# Substitutions in a nanobody against CheD 2

The target was the probable chemoreceptor glutamine deamidase CheD 2 of *Syntrophus aciditrophicus*.

Target sequence: MNSKAIKPSCEYFLLPGYIFMSPEPYLISTVVGSSVAVALWDADSKLGGMLSFLYPFRESSAESTAIYGNVAITYMVRMFREEGAKKKNLRSQIFGGAESDCCEADQIAHENVKTARSVLKKHGIKVISEDVGGRLGRKIVYNTFQNEALIYKVNTLRNSDWYPYDGQGRQA

Starting nanobody, numbered sequentially: AVQLQASGGGFVQPGGSLRLSCAASGFTFSTYIMGWFRQAPGKEREFVSFITYYGGRTDYADSVKGRFTISRDNSKNTVYLQMNSLRAEDTATYYCAAKTWLVYAGSGTTYTEYDVWGQGTQVTVSS

Predicted complex (target, then binder):
């Protein structure tokens, strides 16, 4: 293959409860309301990834899943560490946690952001950017190559506000 | 584009060993997660093992744990499957597969969605 050819169409649509990581450049798209997305990046290994979680915390159980912030973040850090990343070289960004008209959703939003900050601090991982809170939902496109996110704030999130894709739920 | 060629299959008696190889051609082998799968006649393809980019993580189907070992040599663009203590139920066509991404969903990692597949190599375990 010609070394000048860049593969610009590497895209992944991140669903809640999922963690995505790749050493290849990707555009990772996701949508968050009261949920929180966390980007993690290591320039030395060129690993980049993103997770999305719905609920802040799960105590120990056999049913620990990545829909919980403490589980998702801890697992993603493990994924990076298993591939040689050093915690001191990791950089994170936090997105989401929008408040809504429902008191329960507002409490979850605040707790989700608090959990992301707390767990990342516990792991010694620097948070270099946040775009959290407020009342607007967010559509996010994260570029793992540059460690940069584009954030589109919207008054409401509907099923039709999901990014288009080539007719499947995930990028090939 | 990445192309994968599996080899090393053959006939072996129960209790014996075989080593499968999967040679990759294309760019940057080290950015690919490599997996082994197998399919017996009339059955669905099933997961056997995977290994991440630099071997930081390996995993195995329960049916092969302790008997099979996956490894890779990034300098040779090759992934290996050492199969020991072979049994008749290990008889299948074995396939290697590759992808550039790792996804964790729910209670486990999703290792069954692979982008590139090699041609199979036949393993037959019979007395």
């Amino acid at each position: 293959m010609n070394s000048k050819a860049i593969k610009p169409s590497c895209e992944y649509f991140l669903l809640p409860g999922y963690i995505f990581m790749s050493p290849e450049p990707y555009l990772i798209s996701t949508v968050v309301g009261s949920s929180v997305a966390v980007a993690l990046w290591d320039a030395d290994s060129k690993l980049g990834g993103m997770l999305s979680f719905l609920y802040p915390f799960r105590e120990s159980s056999a049913e620990s899943t990545a829909i919980y912030g403490n589980v998702a973040i801890t697992y993603m850090v493990r994924m990076f560490r298993e591939e040689g990343a050093k915690k001191k070289n990791l950089r994170s960004q936090i997105f989401g946690g929008a408040e809504s008209d429902c008191c329960e959703a507002d409490q979850i939003a605040h707790e989700n952001v608090k959990t992301a900050r707390s767990v990342l601090k516990k792991h010694g991982i620097k948070v270099i950017s946040e775009d959290v809170g407020g009342r607007l939902g967010r559509k996010i496109v994260y570029n793992t190559f540059q460690n940069e996110a584009l954030i589109y704030k919207v008054n409401t999130l509907r099923n039709s506000d999901w990014y288009p894709y080539d007719g499947q739920g995930r990028q090939a | 584009a990445v192309q994968l060629q599996a080899s090393g299959g053959g006939f072996v008696q129960p209790g014996g060993s075989l080593r499968l190889s999967c040679a990759a051609s294309g760019f940057t082998f080290s950015t690919y997660i490599m997996g082994w799968f197998r399919q017996a006649p009339g059955k669905e393809r099933e997961f056997v093992s995977f290994i991440t980019y630099y071997g930081g993580r390996t995993d195995y189907a329960d049916s092969v744990k302790g008997r099979f070992t996956i490894s890779r040599d990034n300098s040779k663009n090759t992934v290996y499957l050492q199969m020991n203590s072979l049994r008749a139920e290990d008889t299948a066509t074995y396939y290697c597969a590759a992808k550039t991404w790792l996804v964790y969903a729910g209670s486990g990692t999703t290792y069954t969605e692979y982008d590139v597949w090699g041609q199979g190599t036949q393993v037959t375990v019979s007395s």

All structures and outcomes here were predicted computationally, and none was tested experimentally.

## Ala105 to Phe

The first mutant changed binder Ala105, in CDR3, to Phe. The starting design had no reliable pose, so the alanine had no assignable partners. Here the substitution probably lowered predicted binding. The mutant could not be placed confidently either, and the start remained the parent sequence, the best design so far.

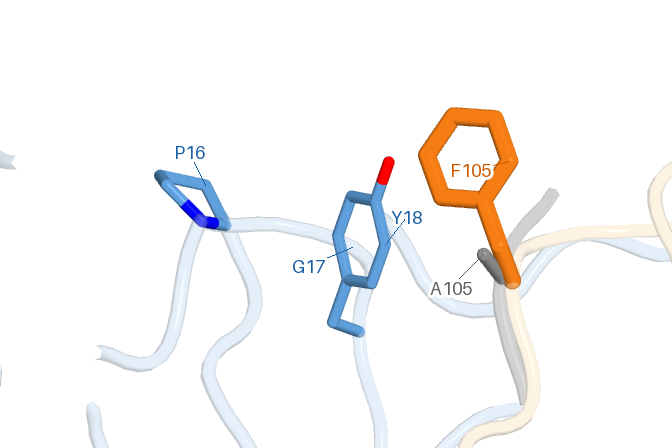
Ala105 to Phe, with the old side chain gray, the new one orange, and target Pro16, Gly17 and Tyr18 blue. Throughout, dashed lines are the polar contacts of just the one model drawn; the discussion ignores those that don't recur across predictions.

## Thr52 to Lys and Tyr53 to Ile

In CDR2, Thr52 became Lys and Tyr53 became Ile, again with no known contacts to lose. Applied to the parent sequence, the pair yielded a looser predicted binder and was dropped. It added a charge and removed a ring, but the pose stayed too uncertain to say which mattered.

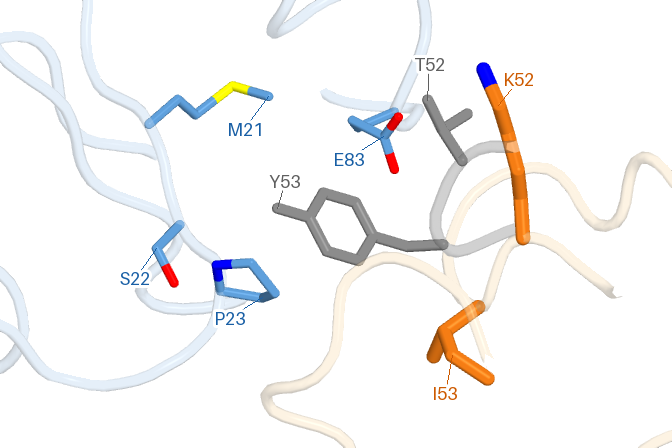
Thr52 to Lys and Tyr53 to Ile, with target Met21, Ser22, Pro23 and Glu83.

## Tyr104 to Val and Ala105 to Leu

Back in the still unplaced CDR3, Tyr104 became Val and Ala105 became Leu. Set against the parent sequence, this mutant was a weaker predicted binder and was not kept. No dependable interface emerged to explain why.

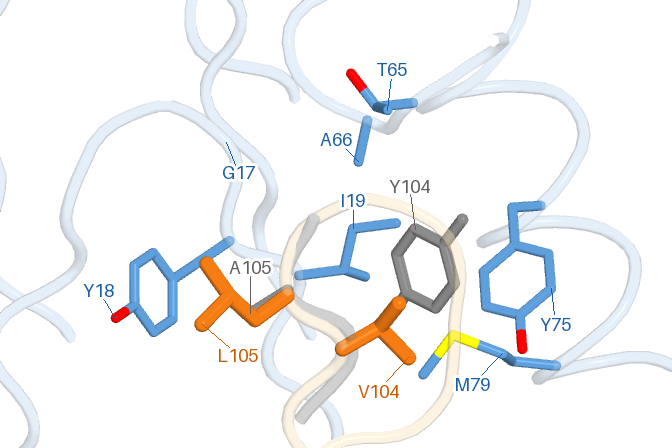
Tyr104 to Val and Ala105 to Leu, with target residues including Tyr18, Ile19, Ala66 and Tyr75.

## Thr31 to Asn and Ala105 to Ser

Thr31 in CDR1 became Asn, and Ala105 became Ser; neither had defined partners. When these were introduced, we saw tighter predicted binding, and the mutant became the parent sequence.

The nanobody now had a confident pose. Asn31 lay against target Pro23 and Glu24, hydrogen bonding to the glutamate. Ser105 rested on target Tyr18 and made a main-chain hydrogen bond with target Ala66. Small polar residues plausibly suited both sites, though neither substitution could be credited alone.

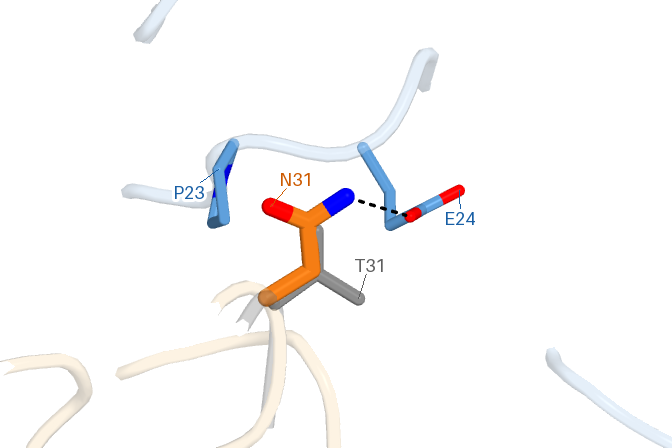
Thr31 to Asn, with target Pro23 and Glu24.

## Arg57 to Glu

Arg57 in CDR2, which hydrogen bonded to target Tyr75, became Glu. Predicted affinity fell sharply, so the arginine stayed. The mutant no longer docked convincingly. Target Glu82 and Glu83 lay along the same helical stretch as Tyr75, so the charge reversal probably added repulsion while removing a hydrogen bond donor.

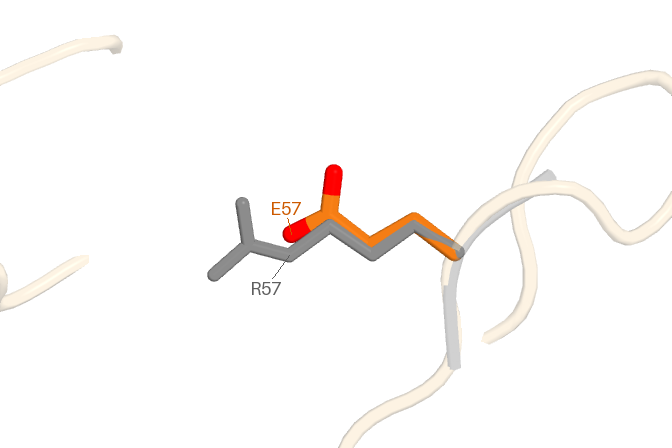
Arg57 to Glu, with the old binder laid onto the new pose and no target residue close enough to draw.

## Gly55 to Gln

Gly55 in CDR2, which had no persistent target contact, became Gln. With Gln installed, the nanobody was predicted to be a far inferior binder, and the glycine was retained. The pose became unreliable. No direct contact explained this, but glycine permits tight turns that other residues strain to make, and the loop may have needed that freedom.

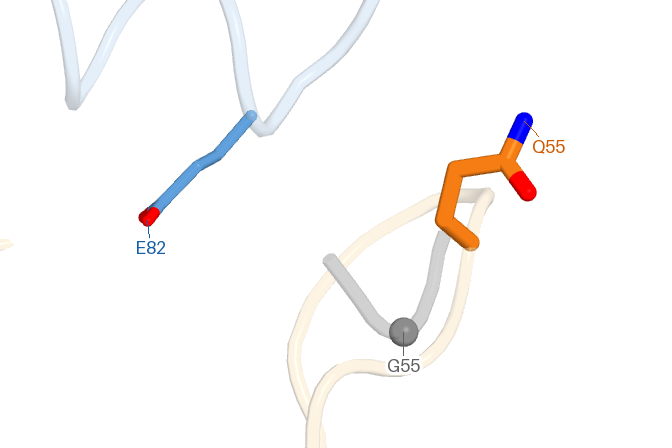
Gly55 to Gln, with target Glu82.

## Tyr53 to Thr and Tyr104 to Ile

Binder Tyr53 became Thr and Tyr104 became Ile. Tyr53 had touched target Pro23 and Glu83, its backbone hydrogen bonding to the latter. Tyr104 had paired backbones with target Ile19 and leaned on both Ile19 and Tyr75. Here the substitutions greatly lowered predicted binding and were discarded. No trustworthy pose remained, perhaps because the smaller, branched side chains could not cover the surface the rings had.

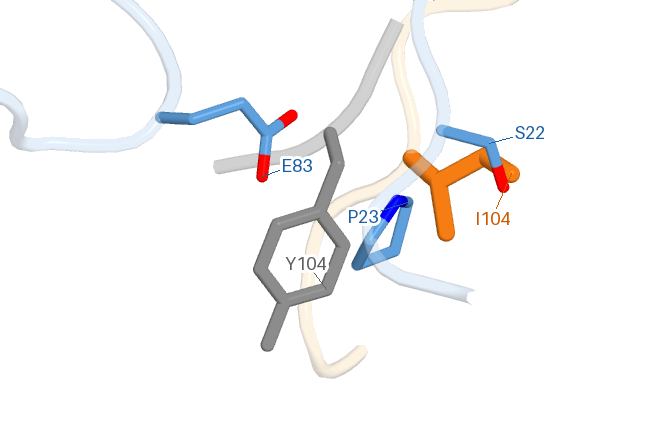
Tyr104 to Ile, with the old binder laid onto the new pose and target Ser22, Pro23 and Glu83 drawn.

## Thr100 to Phe and Ser105 to Asn

In CDR3, Thr100 became Phe and Ser105 became Asn. Thr100 had sat against target Glu24, hydrogen bonding to Tyr26 and, through its backbone, to Ser22; Ser105 had engaged target Tyr18 and Ala66. Applied to the parent sequence, the pair yielded a much looser predicted binder and was set aside. The pose was again indeterminate. Phe has no hydroxyl and may have crowded a polar site, although Asn105 could also have contributed.

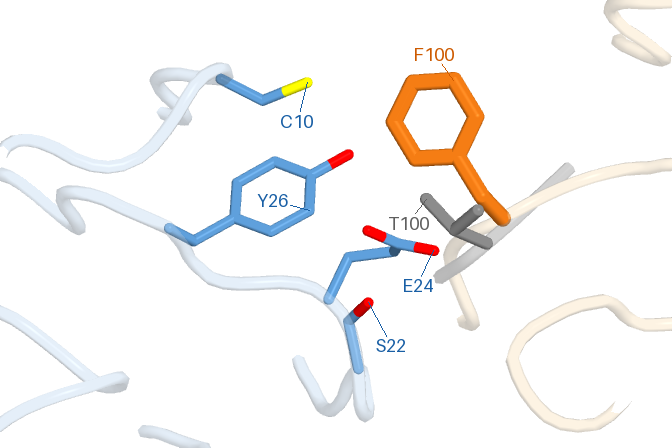
Thr100 to Phe, with target Cys10, Ser22, Glu24 and Tyr26.

## Tyr53 to Trp and Val116 to Tyr

Binder Tyr53, lying on target Pro23 and Glu83, became Trp, while Val116 in CDR3, with no stable target contact, became Tyr. Set against the parent sequence, this mutant was a stronger predicted binder, and both substitutions were carried forward.

Trp53 kept the tyrosine's contacts and also reached target Met21 and Leu47, while the backbone of binder Gly56 gained a hydrogen bond to target Glu83. The larger ring plausibly buried more hydrophobic surface. Tyr116 found no steady partner, but an indirect contribution could not be excluded.

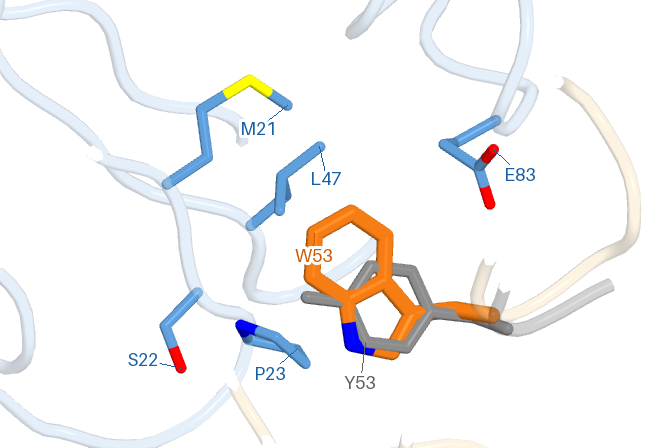
Tyr53 to Trp, with target Met21, Ser22, Pro23, Leu47 and Glu83.

## Leu102 to Ile

Leu102 in CDR3, whose backbone hydrogen bonded to that of target Met21, became Ile. When this was introduced, predicted binding held about steady, and the parent sequence stood.

Ile102 kept the bond, and both it and binder Arg57 now touched target Met79, but binder Tyr104 lost its packing against target Ile19. The gains and loss may have cancelled.

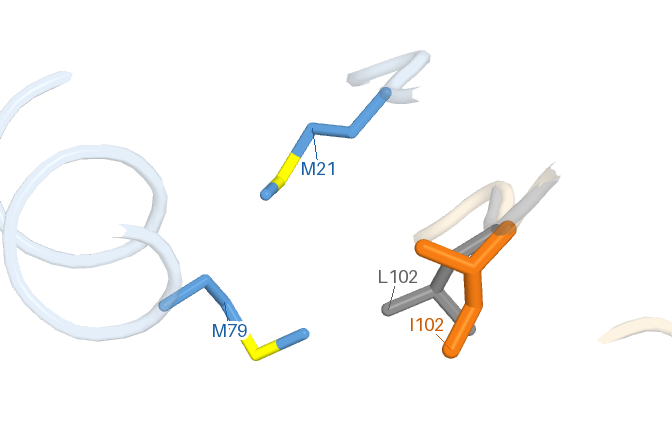
Leu102 to Ile, with target Met21 and Met79.

## Leu102 to Phe

The same Leu102, paired with target Met21, next became Phe. Predicted affinity went up, making this mutant the parent sequence.

Phe102 preserved the backbone bond and lay against target Tyr75 and Met79, and binder Arg57 again met Met79. The ring apparently reached further across the helix than Ile had, without costing binder Tyr104 its packing.

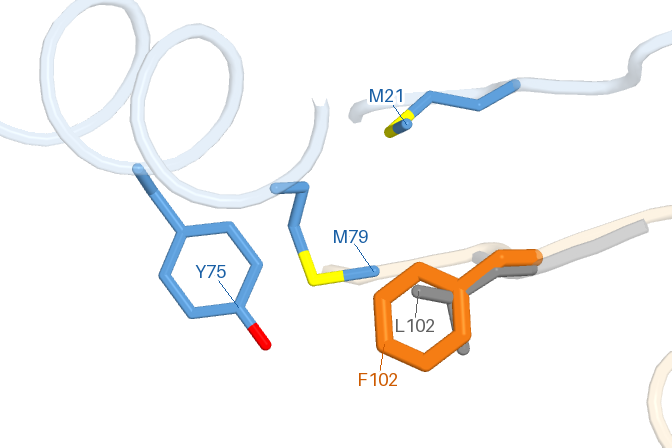
Leu102 to Phe, with target Met21, Tyr75 and Met79.

## Ser105 to Leu and Asp115 to Leu

In CDR3, Ser105 and Asp115 both became Leu. The serine had contacted target Tyr18 and Ala66; the aspartate had no regular partner on the target. With both installed, the nanobody was predicted to be a far inferior binder, and neither was kept.

Leu105 touched target Tyr18 and Gln168 but lost the backbone bond to Ala66, and binder Asn31 stopped packing against target Glu24. Binder Tyr104 and Ser107 gained contacts with target Ala66 and Ala62, respectively. Extra bulk may have shifted the loop, though losing Asp115 could also have mattered.

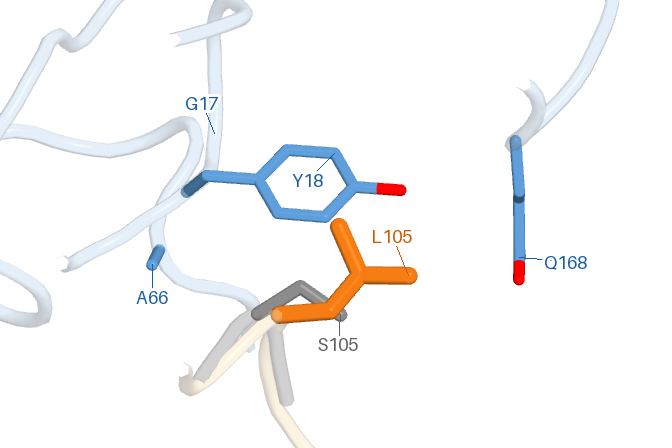
Ser105 to Leu, with target Gly17, Tyr18, Ala66 and Gln168.

## Ser105 to Phe and Asp115 to Val

Binder Ser105, beside target Tyr18 and Ala66, became Phe, and the unengaged Asp115 became Val. Here the substitutions lowered predicted binding, leaving the parent sequence unchanged.

Phe105 spread over target Gly17, Tyr18, Gln168 and Gly169, yet the Ala66 bond again disappeared, and binder Trp53 parted from target Leu47. Broader packing seemingly could not replace these interactions, although Val115 was not tested separately.

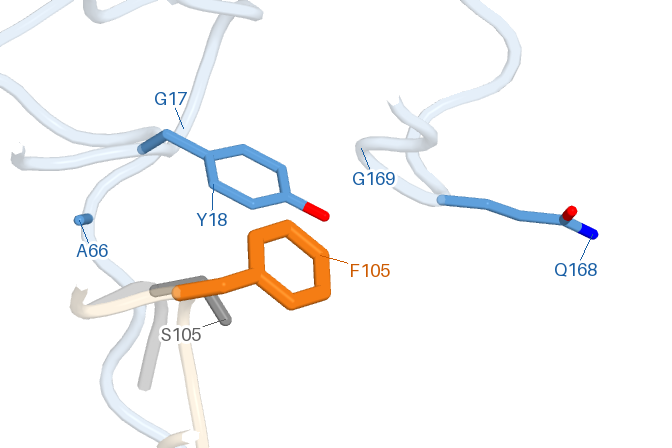
Ser105 to Phe, with target Gly17, Tyr18, Ala66, Gln168 and Gly169.

## Tyr32 to Trp and Tyr104 to Ile

Tyr32 in CDR1, without a lasting target contact, became Trp, and binder Tyr104, resting on target Ile19 and Tyr75, became Ile. Applied to the parent sequence, the pair yielded a much looser predicted binder and was dropped.

Ile104 retained the tyrosine's contacts, and Trp32 made no steady ones. Elsewhere, binder Arg57 lost a salt bridge with target Glu82, and binder Asn31 and Phe102 lost packing against target Glu24 and Tyr75, respectively. New contacts appeared, including ones to target Ile6 and Lys7. This suggested a shift across the interface, which either substitution could have caused.

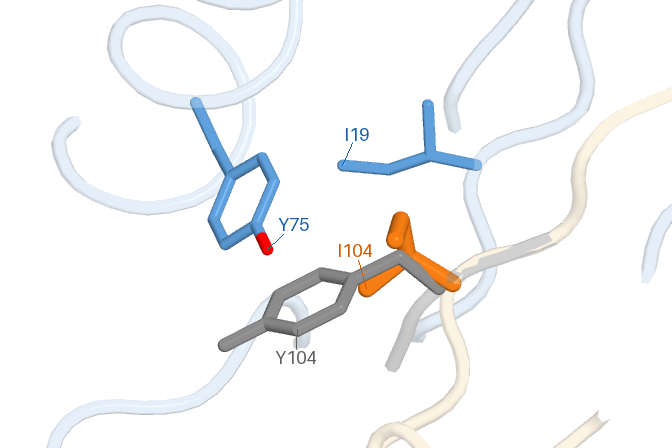
Tyr104 to Ile, with target Ile19 and Tyr75.

## What the predictions favored

The best design carried Thr31 to Asn, Tyr53 to Trp, Leu102 to Phe, Ala105 to Ser and Val116 to Tyr. It had a confident interface and far better predicted binding than the start.

Final sequence: AVQLQASGGGFVQPGGSLRLSCAASGFTFSNYIMGWFRQAPGKEREFVSFITWYGGRTDYADSVKGRFTISRDNSKNTVYLQMNSLRAEDTATYYCAAKTWFVYSGSGTTYTEYDYWGQGTQVTVSS

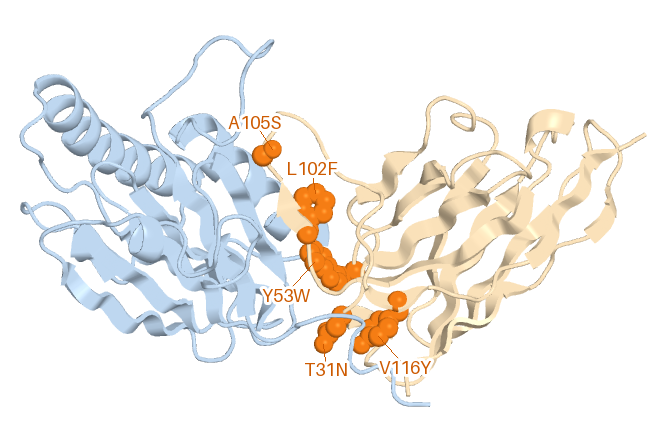
The final complex, with the target pale blue, the binder pale orange and side chains that differ from the start as orange spheres.

The predictions favored a CDR3 whose backbone paired with the target, joining binder positions 102, 104 and 105 to target Met21, Ile19 and Ala66. Aromatic rings at 102 and 104 covered target Tyr75, with small hydroxyl-bearing residues at 100 and 105. Binder Trp101 and Val103, never varied, lay against target Phe20. In CDR2, the preference was for a large aromatic at 53, glycine at 55 and arginine at 57, with Thr52 and the loop backbone hydrogen bonding to target Glu83. In CDR1, Asn31 offered a polar partner to target Glu24.

The predictions disfavored an acid at binder position 57 and Gln in place of Gly55. Mutants with bulk at 100 or 105, or without a ring at 53 or 104, also fared worse, though that evidence came almost entirely from paired substitutions.